Building a minibinder along a strand of a bacterial short-chain dehydrogenase

A lysine stands out at this site, a positive charge on a helix among largely hydrophobic neighbours. It belongs to our target, a bacterial short-chain dehydrogenase, and the partner is a 70-residue minibinder. All structures and outcomes here are computed, and none comes from an experiment.

The target sequence: MSGNTILVTGGASGIGLALAERFLKAGNTVINVSSGLAFTPMASAPVYSATKAAIHSFTMSLRYQAQKQNINVIEVAPPAVNTDLGGVGLHTFGEPLDDFADAVFAGFERNQLEIGYRMSERALRLSRDEIDETFQALNDRISGANH

The starting binder: MKFIMVPDMDDDKVNAVAVSIEDGSIVKIEVKLDGSAKVEVKGKNSEELKKLIEEYAEPYLEVLKFVASN

Predicted complex (target, then binder):
């Protein structure tokens, strides 16, 4: 509960508005906010990780359905920054929101449909075998850092 | 209507912001698992935009309810 409360404060609502501001010149656009945790979950936040995995899967289907409606469907995965090693969503200190939003729009201009930044960009591109390895390493680090 | 929609899902709520490209109307919603909701609106097209954002947020809320109940 406490980790999830921290994840909610400030970040998600700020990201949505910052992205909307950048996409004002795009056509009709839906920007679904996922996370690197959709691909390499954090075992200490399994429900949050599961919701992000669900959003990733839903976005793929939505994009397919929306093709005939001329709606851009973009997935963005905010970074989990290093300054909050044990907490997801405590990351705004190390990565200014504007830099992330600028990078997302630049990716959109390059025709990317799934856009991350730093760690989350890597998470989006992992192969299946790399996911297993990354998941184990991430959760071992989190478990070890708490000791 | 031309719009930008940014739905987001946390482990206990759905947040979404929608902006009308045509006039800058904005709607922000937060809907929690207990059914409580907060709505913030600005601009003259906000009622139409609110209906649109609620339609796009509904599937997210259904997913959240399923995940949180298991």
């Amino acid at each position: 509960m406490s980790g999830n409360t921290i994840l909610v404060t400030g970040g998600a609502s700020g990201i949505g508005l910052a992205l909307a501001e950048r996409f004002l010149k795009a056509g009709n656009t839906v920007i679904n906010v996922s996370s690197g945790l959709a691909f390499t979950p954090m075992a200490s936040a399994p429900v949050y990780s599961a919701t992000k995995a669900a959003i990733h899967s839903f976005t793929m289907s939505l994009r397919y359905q929306a093709q005939k409606q001329n709606i851009n469907v973009i997935e963005v995965a905010p970074p989990a920054v290093n300054t909050d090693l044990g907490g997801v969503g405590l990351h705004t200190f190390g990565e200014p929101l504007d830099d992330f939003a600028d990078a997302v729009f630049a990716g959109f201009e390059r025709n990317q449909l799934e856009i991350g930044y730093r760690m989350s960009e890597r998470a989006l591109r992992l192969s299946r075998d790399e996911i297993d390895e990354t998941f184990q390493a991430l959760n071992d680090r989190i478990s070890g850092a708490n000791h | 209507m031309k719009f930008i929609m940014v739905p987001d899902m946390d482990d206990d709520k759905v947040n979404a912001v929608a902006v009308s490209i045509e006039d800058g109307s904005i709607v922000k919603i937060e809907v929690k698992l207990d059914g409580s909701a907060k709505v913030e609106v600005k601009g003259k097209n906000s009622e139409e935009l609110k209906k649109l954002i609620e339609e796009y947020a509904e599937p997210y809320l259904e997913v959240l309810k399923f995940v949180a109940s298991n």

The binder's first strand pairs with the target strand running from Thr29 to Val33. At its far end, binder Asp8 forms a salt bridge with that lysine, Lys52, while the binder's helix lies against target Ile55 and Phe58. Every substitution is made in the binder, and each design is compared with the template, meaning the best design so far.

1. Q: What does Phe3Tyr/Asp10Ile/Val19Phe do? A: The modelled interface deteriorates sharply, and no reliable pose emerges. In the template, binder Phe3 rests on target Asn28, Asp10 lies against target Tyr48, and Val19, on the second strand, just grazes target Ala20. An added hydroxyl, a lost charge and a much bulkier side chain arrive together, so none can be blamed individually.

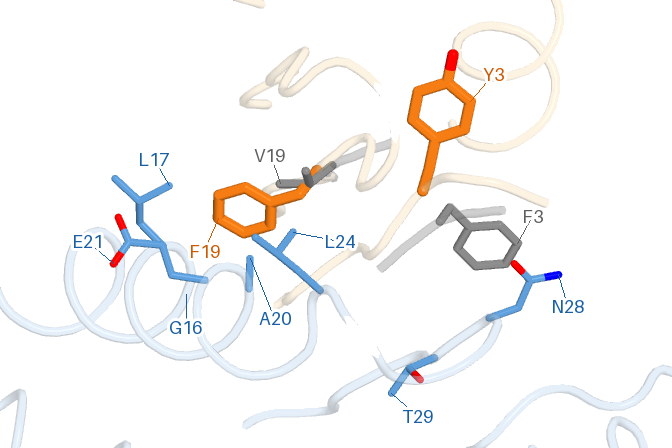
Phe3Tyr and Val19Phe laid onto the template's pose near target Ala20, Leu24 and Asn28, with old side chains gray, new ones orange and target residues blue. These views use one predicted model apiece and draw its polar contacts as dashes; only those that persist from model to model count as bonds in the text.

2. Q: How does Lys2Pro/Phe3Glu/Lys13Met fare near the start of the chain and on the second strand? A: The modelled interface deteriorates, leaving the binder's placement uncertain. Neither binder lysine has much contact with the target, whereas Phe3 lies against target Asn28 and pairs its backbone with target Thr29. Trading that ring for a carboxylate is a plausible cost, though the proline could also disturb the entry to the strand.

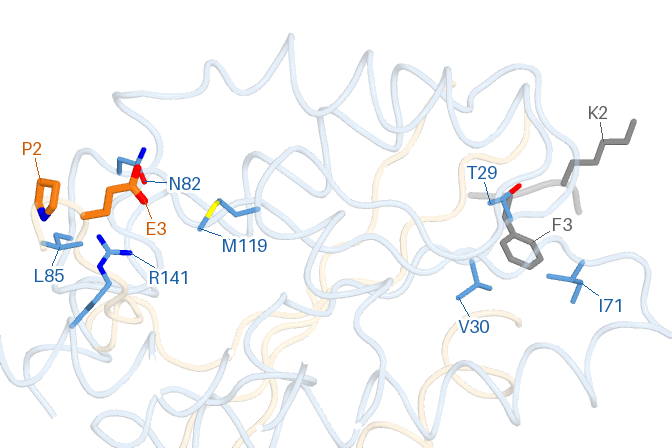
Phe3Glu and Lys2Pro laid onto the template's pose, with target Thr29, Val30 and Ile71.

3. Q: What about Ile4Phe/Asp10Ser, both on the first strand? A: Here the modelled interface deteriorates, and the pose is too uncertain to read. Binder Ile4 normally nestles against Ala20, Phe23 and Leu24 on a target helix. A rigid aromatic ring may fit that patch poorly, although serine simultaneously shortens the side chain facing target Tyr48.

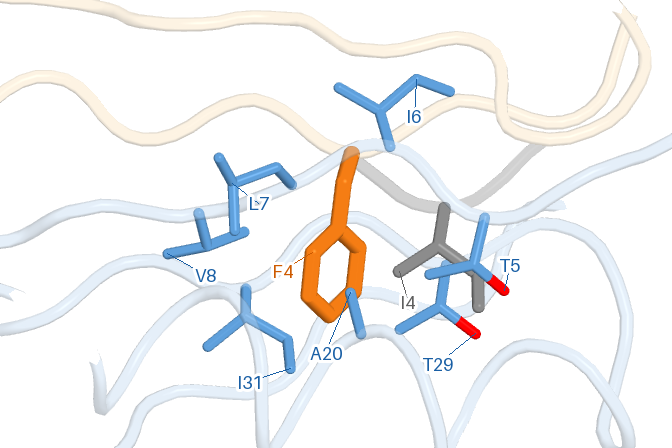
Ile4Phe with target Ala20, Thr29 and Ile31.

4. Q: What happens with Met5Pro, in the middle of the first strand? A: The modelled interface deteriorates badly, with no dependable pose. Binder Met5 makes backbone hydrogen bonds with target Thr29 and Ile31. Proline has no amide hydrogen to donate and restricts the backbone's shape, so it probably breaks the pairing between the strands.

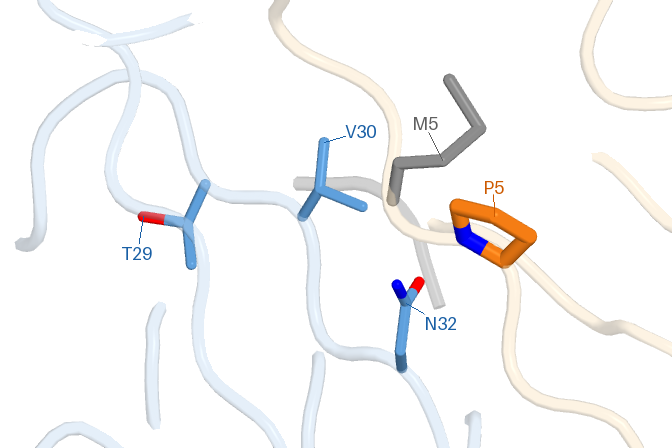
Met5Pro laid onto the template's pose beside target Thr29, Val30 and Asn32.

5. Q: And Met5Asn/Asp11Ser/Tyr60Thr, spread over strand, loop and helix? A: The modelled interface deteriorates, and the new contacts cannot be trusted. Asparagine can still donate a backbone hydrogen bond, but it favors strands less than methionine does. Binder Asp11 had touched target Val47 and Tyr48, while Tyr60 had hydrogen-bonded to target Asn32 and covered Ile55 and Phe58. Threonine may be too short for that job, but the effects are not separable.

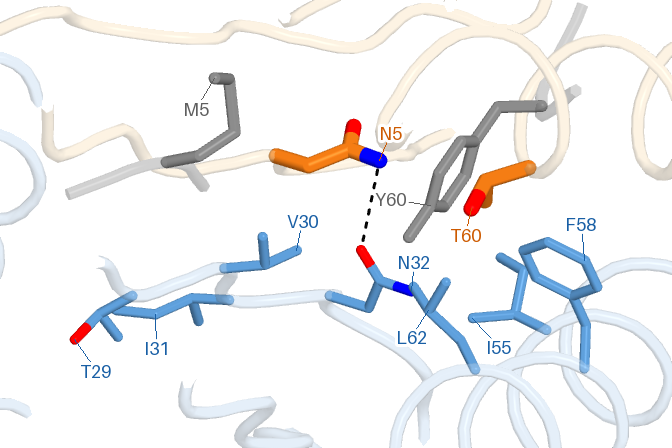
Tyr60Thr and Met5Asn with target Ile31, Asn32, Ile55 and Phe58.

6. Q: What does Pro7Lys do to the first strand? A: The modelled interface improves, and this design becomes the template. Binder Pro7 lay against target Val30 and Asn32, with a backbone hydrogen bond to Val33. Lys7 keeps that bond and also pairs with target Ile31, so the likely benefit is the amide hydrogen that proline lacked. The pose shifts, bringing binder Phe3 onto target Val30 and binder Val6 onto target Leu19.

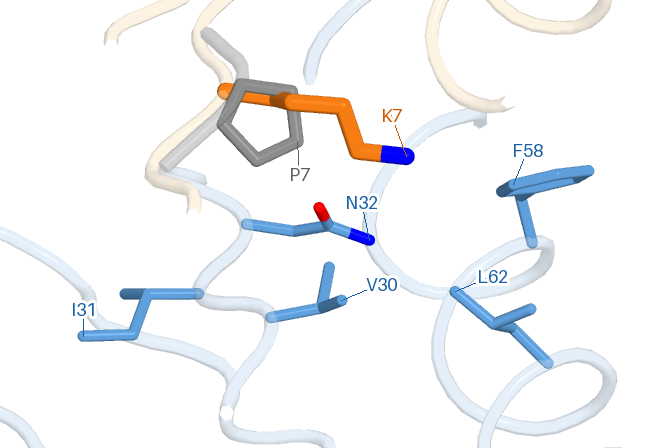
Pro7Lys with target Val30, Ile31 and Asn32.

7. Q: Where does Val6Ile/Lys7Arg/Pro59Leu lead? A: The modelled interface deteriorates, and no convincing pose is found. Binder Val6 fits against target Gly16, Leu19 and Ile31, where extra bulk might be awkward. Arginine should retain the backbone pairing of Lys7, and leucine is chemically reasonable for the contact Pro59 makes with target Phe58. The contacts do not settle the cause.

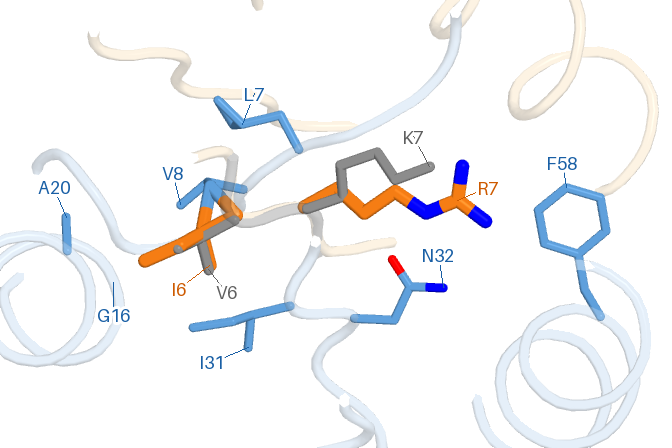
Lys7Arg and Val6Ile with target Gly16, Ala20, Ile31 and Asn32.

8. Q: How does the helix respond to Tyr60His? A: The modelled interface is essentially unchanged, and the template stays. Binder His60 gives up the tyrosine's hydrogen bond and packing with target Asn32, yet still lies against target Ile55 and Phe58. This suggests that a smaller ring can suffice and that this hydrogen bond is dispensable.

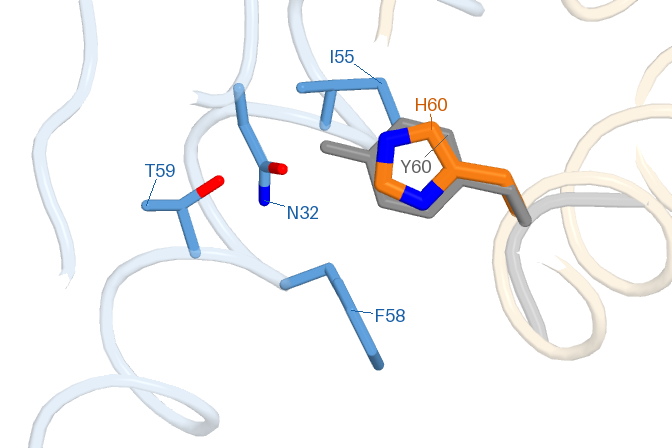
Tyr60His with target Asn32, Ile55 and Phe58.

9. Q: What follows from Asp10Gly, at the end of the first strand? A: The modelled interface holds about level, so the substitution is not kept. Binder Asp10 rested on target Tyr48, while glycine only brushes target Tyr48, Thr51 and Leu85. Since the whole side chain can go, it probably contributes little.

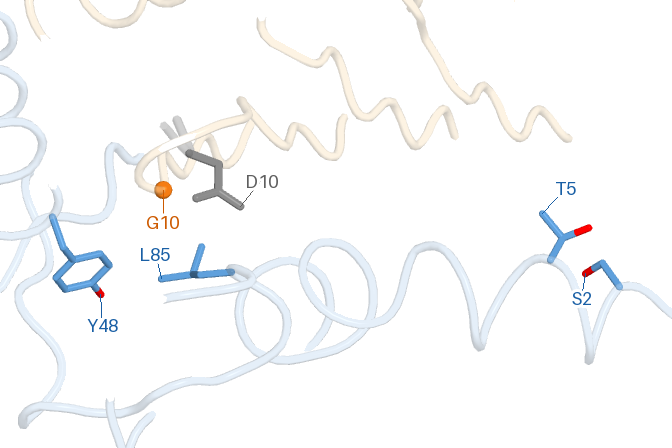
Asp10Gly with target Tyr48 and Leu85.

10. Q: What is the effect of Asp8Tyr/Asp11Asn? A: The modelled interface deteriorates severely, and the binder has no settled position. Both substitutions remove a negative charge. Binder Asp8 lies against target Val33 and makes the salt bridge to Lys52, which tyrosine cannot reproduce. That seems a likelier cause than the subtle change in the loop beside target Val47 and Tyr48, though neither is tested alone.

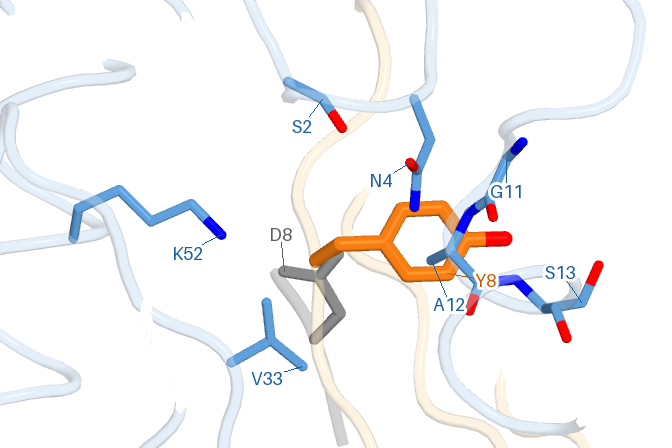
Asp8Tyr laid onto the template's pose near target Ala12, Val33 and Lys52.

11. Q: How does Val6Tyr/Met9Asp/Tyr60Gln turn out? A: A large deterioration of the modelled interface follows, without a credible pose. Tyrosine puts a big ring where binder Val6 meets target Gly16, Leu19 and Ile31. Aspartate puts a charge where binder Met9 covers target Thr51 and Ile55, and glutamine removes the ring beside target Phe58. Any of these could spoil the hydrophobic fit.

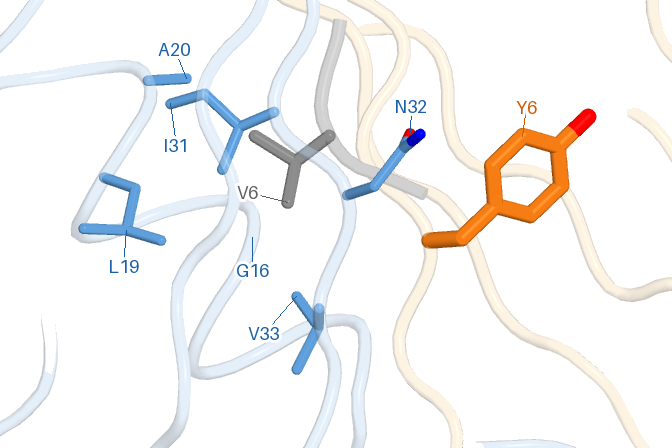
Val6Tyr laid onto the template's pose among target Gly16, Leu19, Ala20 and Ile31.

12. Q: What comes of Phe3Leu/Tyr60Gln? A: The modelled interface deteriorates markedly, and its geometry is left in doubt. The binder loses both the ring on target Asn28 and Val30 and the ring on target Ile55 and Phe58. Since histidine is tolerated at binder position 60, a flat ring may matter there, but leucine at position 3 could equally be responsible.

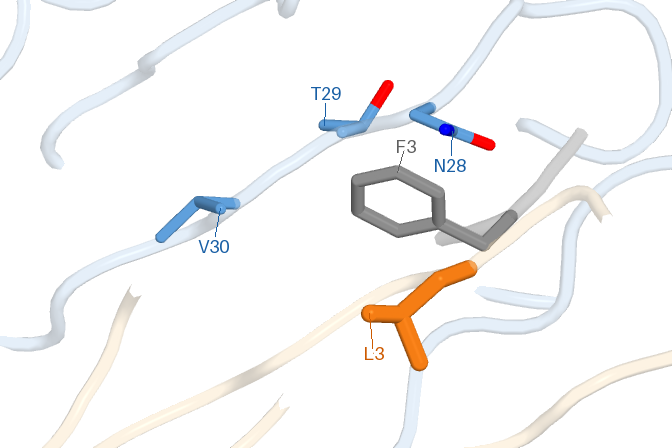
Phe3Leu with target Asn28, Thr29 and Val30.

13. Q: What does the conservative pair Ile4Val/Asp10Glu do? A: The modelled interface neither gains nor loses appreciably, and the template stands. Binder Val4 keeps the contacts with target Ala20, Phe23 and Leu24 and adds Thr29, while binder Val19 settles against target Leu24. Glu10 merely skims target Tyr48, Thr51 and His91. The hydrophobic patch apparently accepts a smaller aliphatic side chain.

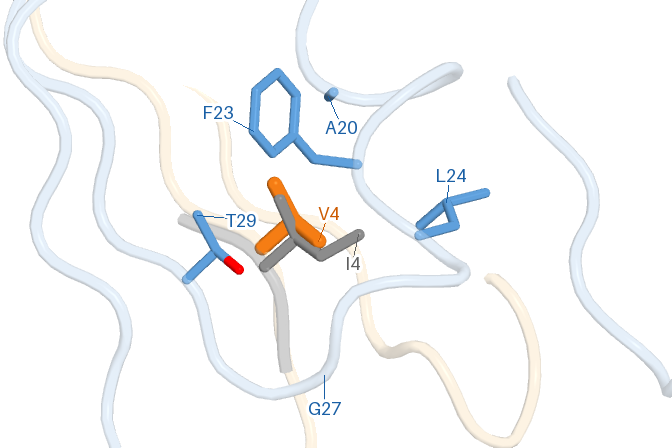
Ile4Val with target Ala20, Phe23, Leu24 and Thr29.

14. Q: What about Lys7Ile/Val19Ile, on the first and second strands? A: The modelled interface improves, and both substitutions enter the template. Binder Ile7 preserves the backbone pairing with target Ile31 and Val33, and its branched side chain suits a strand. Ile19 packs against target Leu17, where valine had only grazed Ala20 and Leu24. Binder Met5 gains target Val30, while Ile4 loses target Leu24 and Asp11 loses target Val47. Either isoleucine could account for the gain.

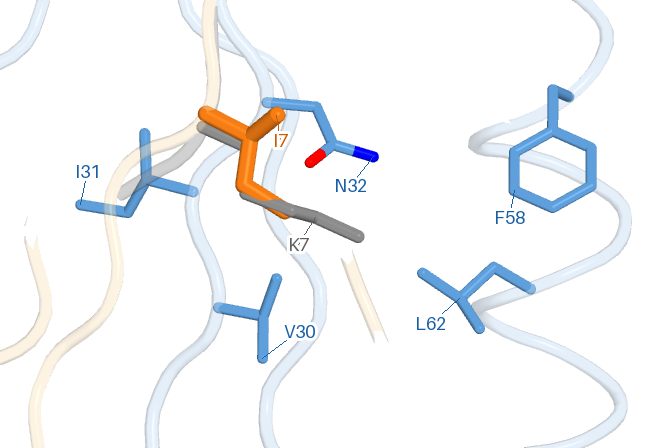
Lys7Ile with target Val30, Ile31 and Asn32.

15. Q: How does Phe3Glu/Tyr56Ile compare? A: The modelled interface deteriorates. Binder Glu3 keeps the backbone hydrogen bonds to target Asn28 and Thr29 but loses the ring's packing on Asn28 and Val30. On the binder's helix, Tyr56 had reached target Val30 and Leu62, whereas Ile56 makes no lasting contact. Binder Met5 also leaves Val30, and small gains elsewhere do not compensate. Uncovering that valine is a plausible explanation, with both substitutions implicated.

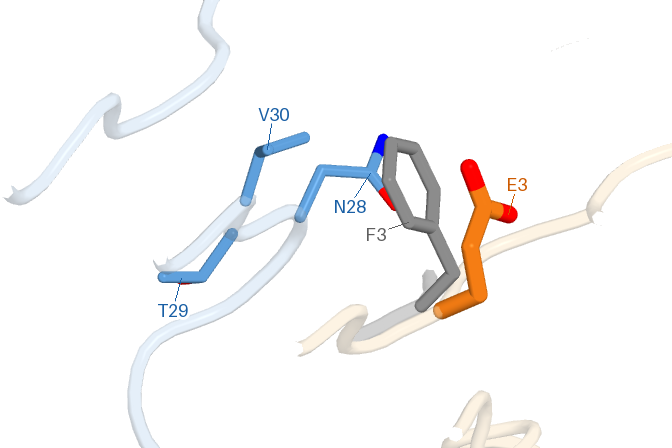
Phe3Glu with target Asn28, Thr29 and Val30.

16. Q: What happens with Phe3Trp/Asn15Thr? A: The modelled interface improves, making this the new template. Binder Trp3 retains the backbone bonds and the packing on target Asn28 and Val30, and its larger ring extends to Thr29 and Ile71. On the second strand, Thr15 hardly meets target Ala12, just like the asparagine before it. Binder Asp11 regains target Val47 as Met5 loses target Val30. The contacts point toward tryptophan, although threonine may help by favoring a strand.

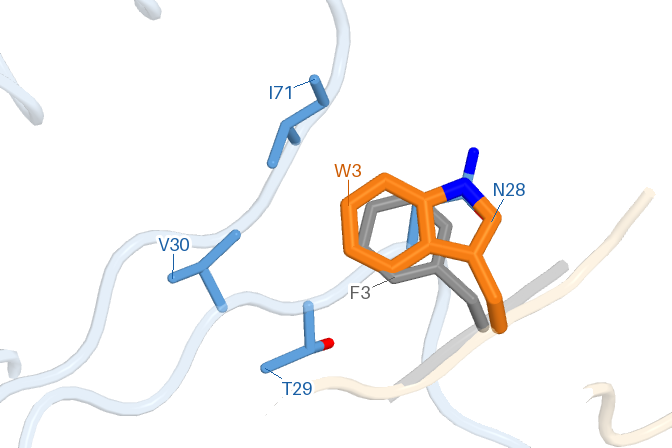
Phe3Trp with target Asn28, Thr29, Val30 and Ile71.

17. Q: What does Ile4Met/Asp10Asn/Tyr60His bring? A: An improvement in the modelled interface, so the whole set is carried forward. Flexible Met4 adds target Leu19 to its contacts with Ala20 and Phe23, and Asn10 stays on target Tyr48. His60 hydrogen-bonds to target Asn32 and touches Ile55, but loses its packing on Asn32 and Phe58. Binder Val6 picks up target Ala12. Histidine alone was neutral on an earlier template, which hints at the other substitutions without proving either.

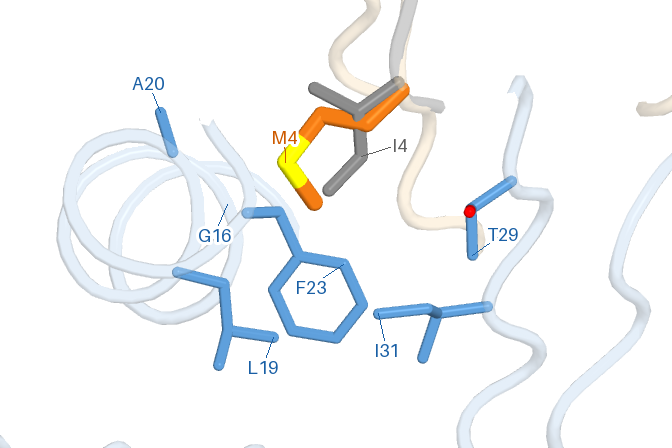
Ile4Met with target Leu19, Ala20 and Phe23.

18. Q: What is the result of Met1Asn/Asp8Ile? A: The modelled interface deteriorates steeply, with no trustworthy pose. Binder Met1 scarcely touches target Asn28, whereas Asp8 lies against target Ala12 and Val33 and pairs its charge with Lys52. As with tyrosine earlier, an uncharged replacement accompanies a large setback. The salt bridge is the natural suspect, though a second substitution is again present.

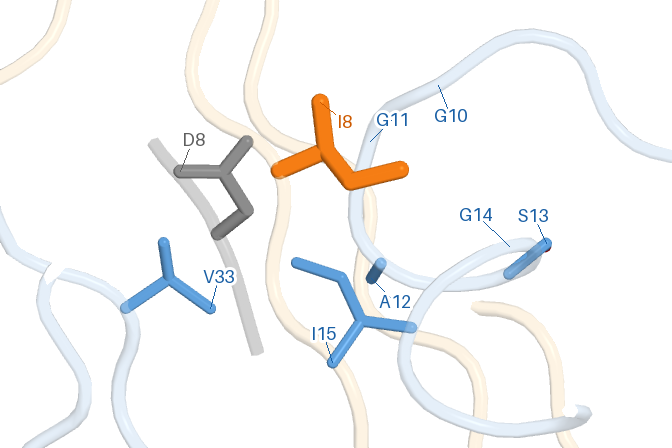
Asp8Ile laid onto the template's pose near target Gly11, Ala12 and Val33.

19. Q: What does Pro59Met do in the binder's helix? A: The modelled interface improves, and the substitution is kept. Binder Met59 lies against target Phe58, as proline did, but the pose shifts. Binder Met1 now forms a backbone hydrogen bond to target Asn28, Ile7 meets target Val30 and His60 packs against target Asn32. Binder Val6 loses target Ala12 and Gly16, and Asp8 also loses Ala12. Methionine may let the helix settle more comfortably, but removing proline is no guarantee, since leucine here was part of a poorer design.

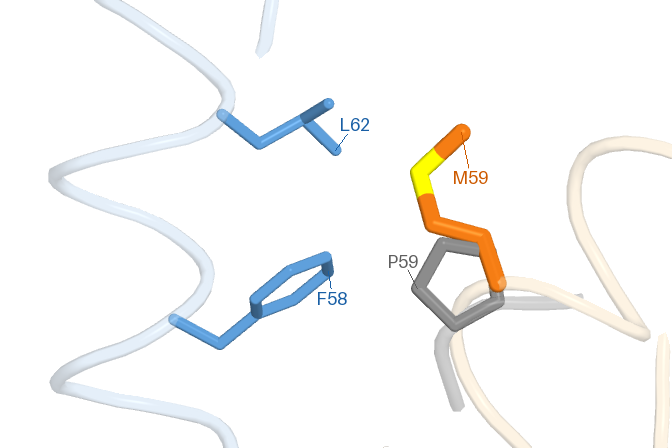
Pro59Met with target Phe58 and Leu62.

Design 19 is the best overall, with a confidently predicted interface that is far better than the starting one. It carries Phe3Trp/Ile4Met/Pro7Ile/Asp10Asn/Asn15Thr/Val19Ile/Pro59Met/Tyr60His.

Its sequence: MKWMMVIDMNDDKVTAVAISIEDGSIVKIEVKLDGSAKVEVKGKNSEELKKLIEEYAEMHLEVLKFVASN

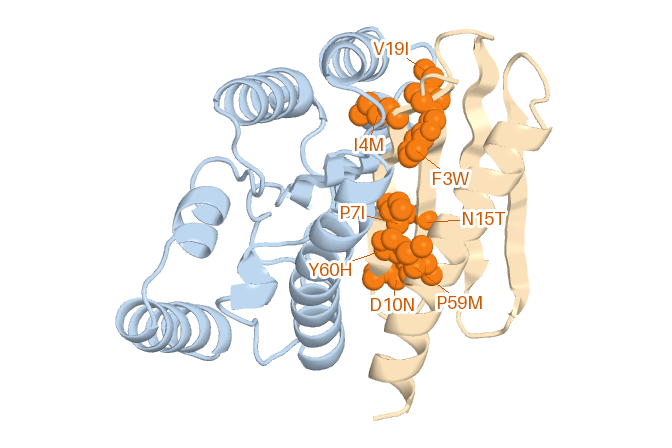
The whole final complex, with the target pale blue, the binder pale orange and side chains that differ from the start shown as orange spheres.

What does this target want from a binder? Above all, the predictions favor an unbroken strand whose backbone pairs with target Thr29, Ile31 and Val33 through binder positions 3, 5 and 7. Proline is disfavored at both 5 and 7, and these are among the clearest lessons because single substitutions show them.

Along that strand, the predictions favor a large aromatic residue at position 3, reaching target Val30 and Ile71, and a non-aromatic hydrophobic one at 4, against target Ala20 and Phe23. The best design has a compact valine at 6, isoleucine at 7, aspartate at 8 for target Lys52, and methionine at 9 over target Thr51 and Ile55. Position 10 appears fairly tolerant. On the helix, the predictions favor tyrosine at 56 beside target Val30, methionine at 59 against target Phe58, and histidine or tyrosine at 60 by target Asn32 and Ile55.

The changes to avoid are losing the rings at binder positions 3, 56 or 60, crowding position 6, putting a charge at 9 and removing the charge at 8. Those warnings come from combined substitutions, so they remain inferences from the predictions.